A nanobody against glycine cleavage system H protein

The surface this nanobody covers, on the glycine cleavage system H protein of an Agaricomycetes fungus, runs from a helix bearing Y65, A66 and A69, across strand residues S101, D102 and Y104 and the loop at P44 and E45, to a stretch around S148 and L158. Every statement about binding here comes from computed structures and outcomes, with nothing measured in a laboratory.

Target sequence: MAARLIPRVFSAGLAPRASFQFAHATARSQFLSMRAIATKKYTPEHEWVLYDDATKIGTISITDYAQKALGDVVFVELPAIGTELAQGDNIGAVESVKAASDIYAPISGKIIEVNKGLDDKPGLLNADPEGEGWLCKIEASKPEEIDSLLDEAAYKQLCEEGHQE

Starting nanobody: QVQLQESGGGLVQAGGSLRLSCAVSGSISIISNMDWYRQAPGKQRELVASLYLNGATDYADSVKGRFTITRDNAKNTVYLQMNSLKPEDTAVYYCHARVILSSPIFRAGDYWGQGTQVTVSS

Backbone model:
Amino acid sequence: MAARLIPRVFSAGLAPRASFQFAHATARSQFLSMRAIATKKYTPEHEWVLYDDATKIGTISITDYAQKALGDVVFVELPAIGTELAQGDNIGAVESVKAASDIYAPISGKIIEVNKGLDDKPGLLNADPEGEGWLCKIEASKPEEIDSLLDEAAYKQLCEEGHQE
Amino acid sequence: QVQLQESGGGLVQAGGSLRLSCAVSGSISIISNMDWYRQAPGKQRELVASLYLNGATDYADSVKGRFTITRDNAKNTVYLQMNSLKPEDTAVYYCHARVILSSPIFRAGDYWGQGTQVTVSS
Repeated sequence: MAARLIPRVFSAGLAPRASFQFAHATARSQFLSMRAIATKKYTPEHEWVLYDDATKIGTISITDYAQKALGDVVFVELPAIGTELAQGDNIGAVESVKAASDIYAPISGKIIEVNKGLDDKPGLLNADPEGEGWLCKIEASKPEEIDSLLDEAAYKQLCEEGHQE
Repeated sequence: QVQLQESGGGLVQAGGSLRLSCAVSGSISIISNMDWYRQAPGKQRELVASLYLNGATDYADSVKGRFTITRDNAKNTVYLQMNSLKPEDTAVYYCHARVILSSPIFRAGDYWGQGTQVTVSS
């Protein structure tokens, strides 16, 4: 329950700077409703993007399904910061002891950050693929492209059809 | 391995309709999205319509309300229904598909048809 200020999160009405004495839900909640909502979307190429619609920045990596299929990751090729990409462009690769996978941009934009920790610890992709195993961050140039991506339910269905079939 | 074959182009009078088809064949795992592009003489190829795997569609402003993209998953075929055609729609129309290959694991490919001519006379 903590952070008084700011957390991104959500809500309510009129004056985002309401004093605590008028503790309606939500100066915090008003205040919070003005904060970005992070949206998690997936591609059929087995990437996820966690997209912050206030900043237009998406965090990208491979899914838990993909890291399981690859096995132990030994190398990650990360994109160069400043690279401008269209949706679907190759941004890098993940190599394991038994396989390799290309990584593709879920949305168009410019690469603004890469996780250099993967140079030393590529196994973060196996251990925490949807957290500390993030690959890069992209500043979206066409934010509407998020609506072309799969939500979690559709992505899980895709993965189940690929195995059960 | 993967082949795209367009059909349905031809000559039509302004105000008429055509339906383009694009059949995808070969060793494919998933077709993630399918698009139609067009290229008029002396112009760059432009995106006309997209159909994403989640069913979302997108259209160039110049064709909204007149063109409709659909797919038949059982036949691996995408269609472009073109109504209220105008002379400005005259172009070679190309089908594009993004296909996910199972080997190497999780590699995508972009495949193009050879194009079909659409000519709209005044």

Both chains are numbered sequentially, without an antibody numbering scheme. All mutations are in the binder. Each mutant is made from, and compared with, the current lead, which at first is the starting nanobody.

Problem: In which direction do R to D at position 107 and A to P at position 108 push binding?

Solution: Sharply downward, the prediction says, and no reliable pose emerges. In CDR3, R107 forms a salt bridge with target D102, and the backbone of A108 hydrogen-bonds to target Y104. Aspartate may repel D102, and proline has no backbone NH to donate, so either could be responsible.

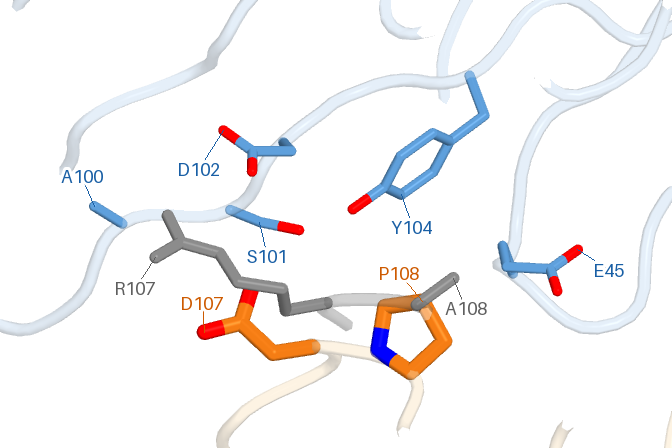
R to D at position 107 and A to P at position 108 near target D102 and Y104, with old side chains gray, new ones orange and target residues blue. In every panel, a dashed line is a polar contact in that particular model; the discussion ignores those that don't recur across predictions.

Problem: If we introduce A to V at position 56 and R to N at position 107, should we expect improvement?

Solution: Yes, improvement is expected, and this mutant becomes the current lead. In CDR2, A56 only grazes target D147 and S148, whereas the larger valine rests against S148. N107 stays against target D102, trading the salt bridge for a hydrogen bond to its backbone. Either change could supply the gain.

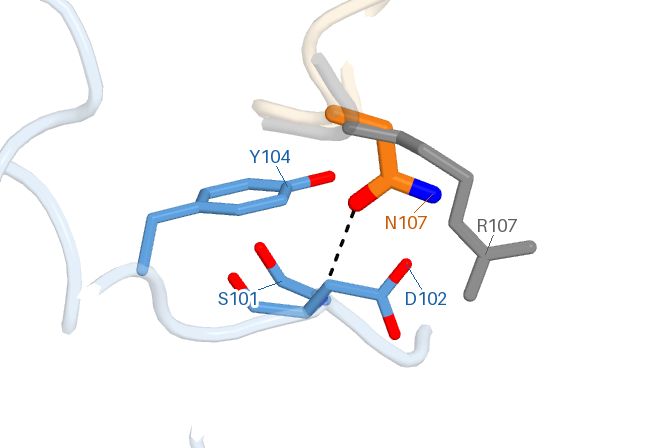
R to N at position 107, beside target S101, D102 and Y104.

Problem: Only mutants that improve binding are worth making. Does L to V at position 53 qualify?

Solution: It doesn't; predicted binding goes down. Both side chains touch target P44 and L150 from CDR2, but the pose shifts. The shorter valine may need the binder to move to reach them, though the contacts alone do not explain the decline.

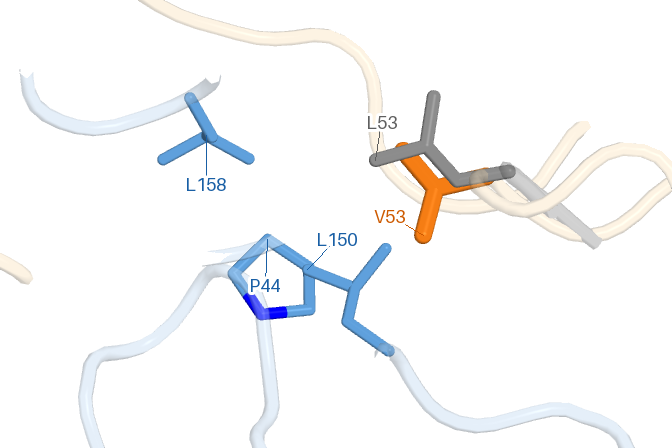
L to V at position 53, with target P44, L150 and L158.

Problem: Is the mutant with N to D at position 54 and N to R at position 107 worse than the current lead?

Solution: Yes, it is predicted to be far worse, with no dependable placement. N54 hydrogen-bonds to the backbone of target D147, S148 and L149. Aspartate cannot donate such bonds and brings negative charge near D147. Since the starting nanobody tolerates R107, position 54 is the likelier cause, though it is not tested alone.

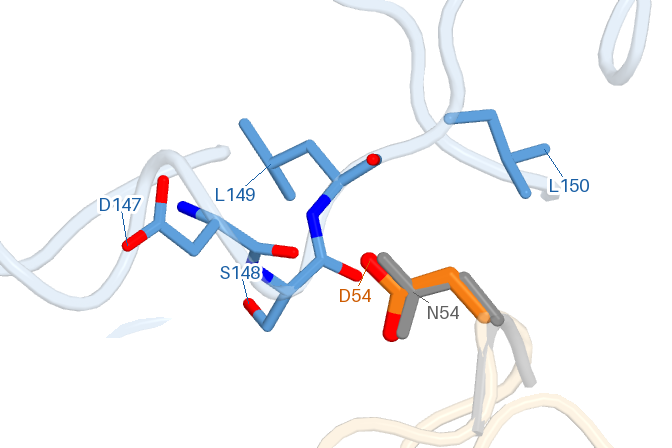
N to D at position 54, laid onto the earlier pose beside target D147, S148 and L149.

Problem: Do S to V at position 32 and I to L at position 105 make a better binder?

Solution: Yes, in the model they do, and both carry forward into the current lead. In CDR1, S32 touches target P44, while valine also reaches E45. In CDR3, I105 merely brushes target A99 and A100, whereas leucine settles against A69 and L70 on the helix. Both add nonpolar contact, which plausibly helps, but their shares cannot be separated.

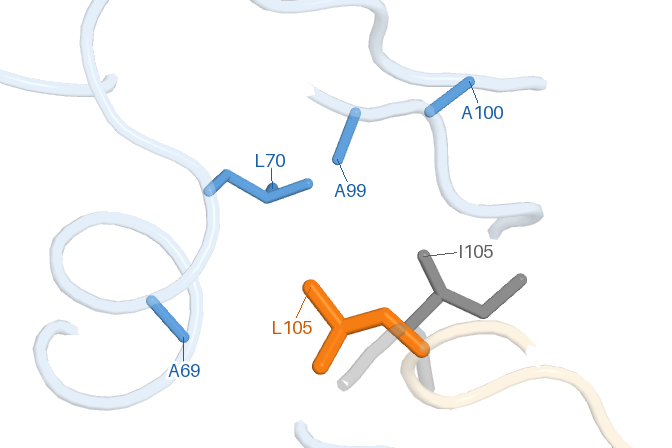
I to L at position 105, among target A69, L70, A99 and A100.

Problem: Are N to I at position 54 and F to L at position 106 expected to increase affinity?

Solution: No; a large decrease is expected, and the binder has no convincing pose. Isoleucine lacks the amide with which N54 grips the target backbone. Leucine replaces a CDR3 ring that lies against target H46, Y65, A66 and A69. Either loss could matter.

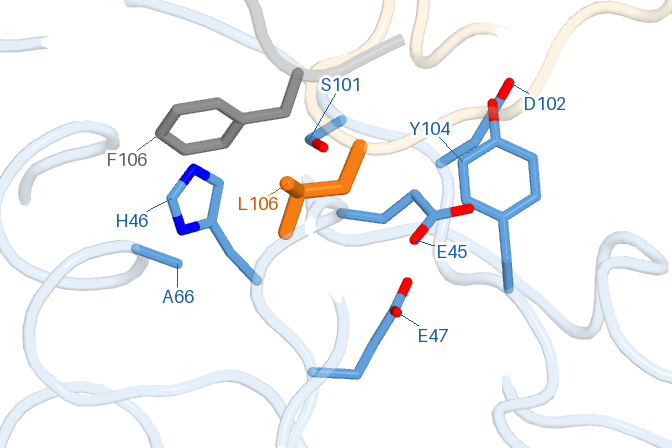
F to L at position 106, laid onto the earlier pose near target H46, A66 and S101.

Problem: Which way does R to A at position 98 move binding?

Solution: Steeply downward in the prediction, leaving the pose uncertain. From CDR3, R98 makes a salt bridge with target E45 and lies against G88, hydrogen-bonding to its backbone. Alanine has neither the reach nor the charge for this, so this single mutation suggests that R98 is an anchor.

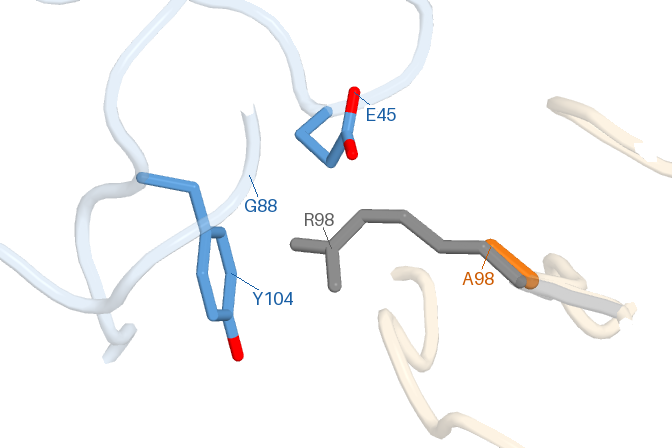
R to A at position 98, laid onto the earlier pose with target E45, G88 and Y104.

Problem: Should we expect improvement from L to I at position 53 with L to T at position 105?

Solution: No, expect no meaningful change, so the current lead stays. I53 keeps leucine's contacts with target P44 and L150. T105 gives up target A69 and L70 and only skims A100, and the pose shifts. The contacts do not explain why losing that packing costs so little.

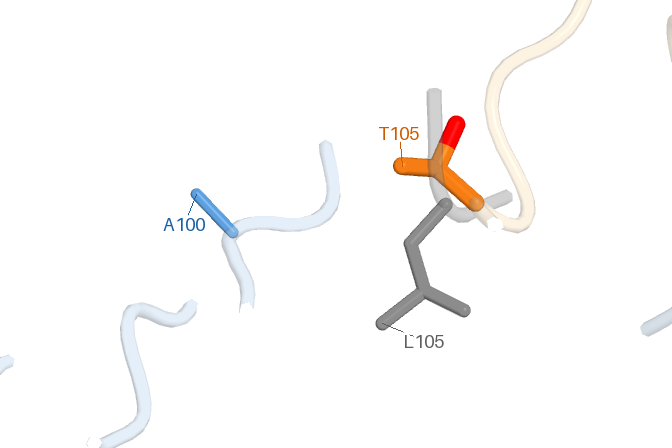
L to T at position 105 near target A100, with the old binder laid onto the new pose.

Problem: If only gains in binding count, does A to S at position 108 qualify?

Solution: It doesn't; computed binding falls a long way, and no trustworthy pose remains. A108 sits against target Y104 while its backbone hydrogen-bonds to that residue. Serine could in principle keep the bond, so perhaps its hydroxyl suits this close, nonpolar contact poorly.

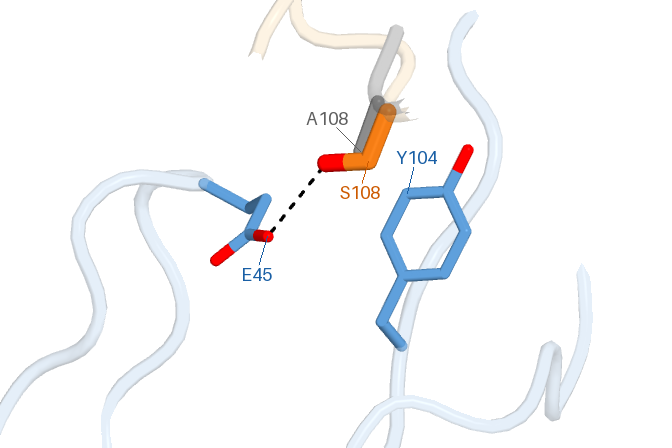
A to S at position 108, beside target E45 and Y104.

Problem: Does the mutant with L to V at position 105 and F to I at position 106 bind worse than the current lead?

Solution: Yes, much worse by prediction, with no settled pose. Both leucine and phenylalanine lean on the target helix around A69, and both replacements are smaller and branch near the backbone. Threonine, shaped like valine, was tolerated at 105 in another pairing, which points tentatively to the lost ring.

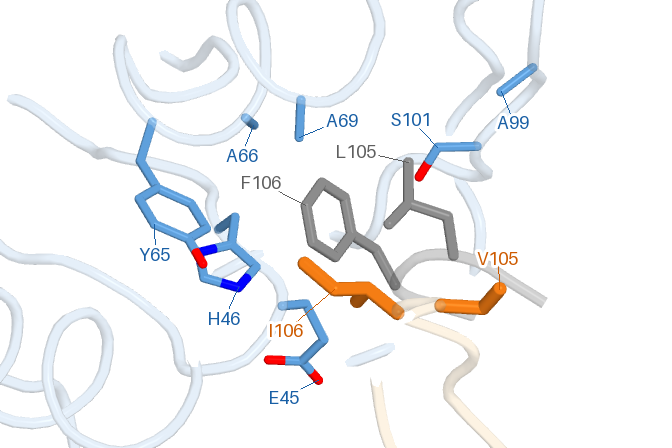
L to V at position 105 and F to I at position 106, laid onto the earlier pose near target H46, Y65, A66 and A69.

Problem: Do Y to L at position 52 and F to Y at position 106 improve the binder?

Solution: No, they give a far worse one in the model, which cannot place it with confidence. Leucine removes the CDR2 ring that rests on target S148. Tyrosine keeps the ring at 106 but adds a hydroxyl that may not fit among target H46, Y65 and A66. Neither effect is isolated.

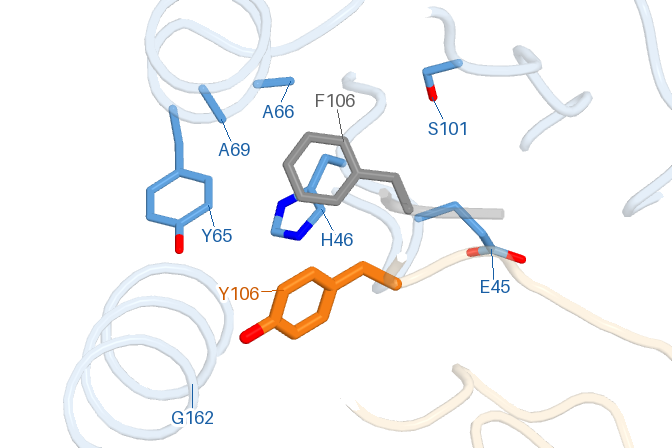
F to Y at position 106, laid onto the earlier pose among target H46, Y65, A66 and A69.

Problem: Is N to R at position 33 expected to increase affinity?

Solution: Yes, an increase is expected, and R33 joins the current lead. Neither side chain at this CDR1 position holds a steady contact with the target, so contacts do not explain the gain. Added positive charge near an acidic target, or a change in loop shape, are only guesses.

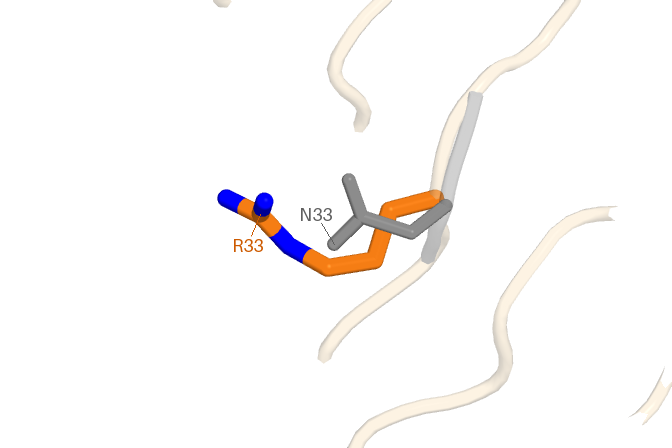
N to R at position 33, with no target residue close enough to draw.

Problem: In which direction do I to R at position 30 and Y to F at position 52 take binding?

Solution: Far downward, as predicted, with no credible pose. I30 in CDR1 makes a hydrophobic contact with target L158, where a charged arginine seems ill suited. In the current lead, Y52 also hydrogen-bonds to target Q87, which phenylalanine cannot do. Either or both may be the cause.

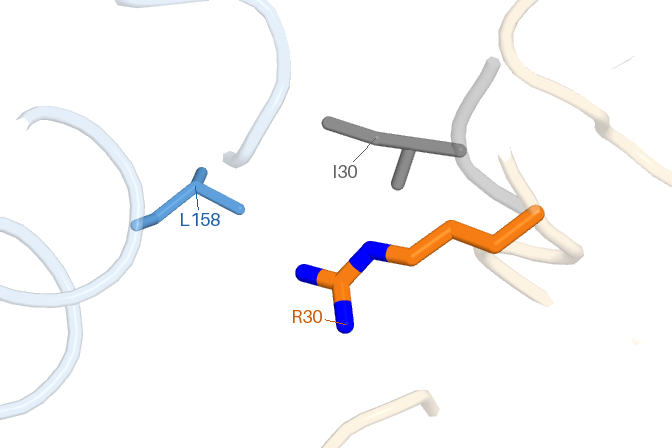
I to R at position 30, laid onto the earlier pose beside target L158.

Problem: Would F to L at position 106 with A to T at position 108 be expected to help?

Solution: No, expect a large decline. L106 retains target H46, A66 and A69 but loses Y65. T108 still touches target Y104, without the backbone hydrogen bond. Binder R98 trades its packing on G88 for Y104, and binder L105 loses both target L70 and a backbone hydrogen bond to S101. Together, the mutations appear to unseat much of CDR3.

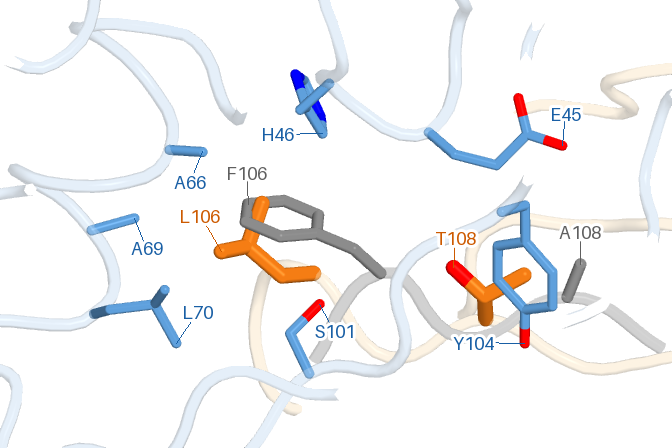
F to L at position 106 and A to T at position 108, with target H46, A66, A69 and Y104.

Problem: Does R to K at position 98 with F to N at position 106 qualify as a gain in binding?

Solution: It doesn't; predicted binding drops steeply, and the placement becomes unreliable. Lysine keeps the charge but may not bridge target E45 and G88 as arginine's broad head does. Asparagine puts a small polar group where the ring met the helix. The pairing leaves it unclear whether lysine alone would serve.

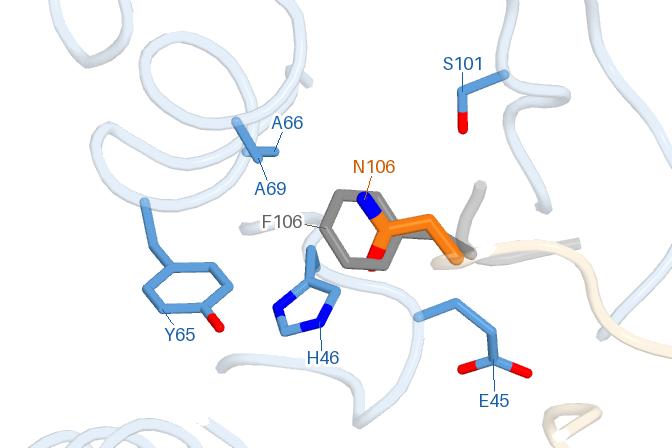
F to N at position 106, near target H46, Y65, A66 and A69.

Problem: Is the mutant with L to M at position 105 worse than the current lead?

Solution: No, their predicted binding is comparable, and leucine is retained. Methionine keeps target L70 but loses A69 and the backbone hydrogen bond to S101. Like the threonine result, this suggests that the position has some latitude.

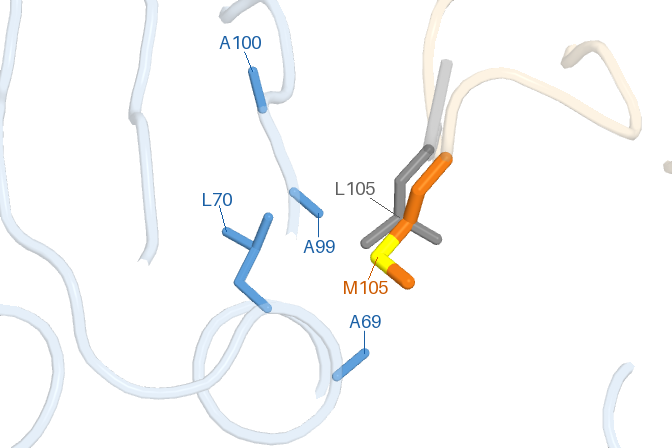
L to M at position 105, among target A69, L70, A99 and A100.

The best design overall carries V32, R33, V56, L105 and N107. It is predicted to bind far better than the starting nanobody, with moderate confidence in the modelled interface.

Final nanobody: QVQLQESGGGLVQAGGSLRLSCAVSGSISIIVRMDWYRQAPGKQRELVASLYLNGVTDYADSVKGRFTITRDNAKNTVYLQMNSLKPEDTAVYYCHARVILSSPLFNAGDYWGQGTQVTVSS

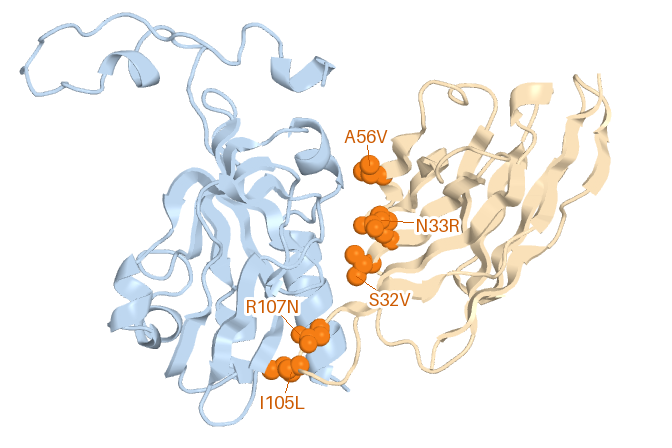
The whole final complex, with the target pale blue, the binder pale orange and side chains that differ from the start as orange spheres.

The predictions favor a binder that keeps arginine at 98 for target E45 and G88, alanine at 108 against target Y104, and leucine over valine at 53 beside target P44. Single mutations support each of these. They also favor phenylalanine at 106 against target H46 and the helix, asparagine at 54 to bond with the backbone of target D147 to L149, tyrosine at 52 for target Q87 and S148, and isoleucine at 30 for target L158, although that evidence comes from paired mutations.

Around this core, the predictions favor valines at 32 and 56, leucine or methionine at 105, and asparagine at 107 facing target D102, along with arginine at 33 for reasons the contacts leave open. They discourage shortening R98, enlarging A108, replacing F106 even with tyrosine, and placing acidic side chains opposite target D102 or D147.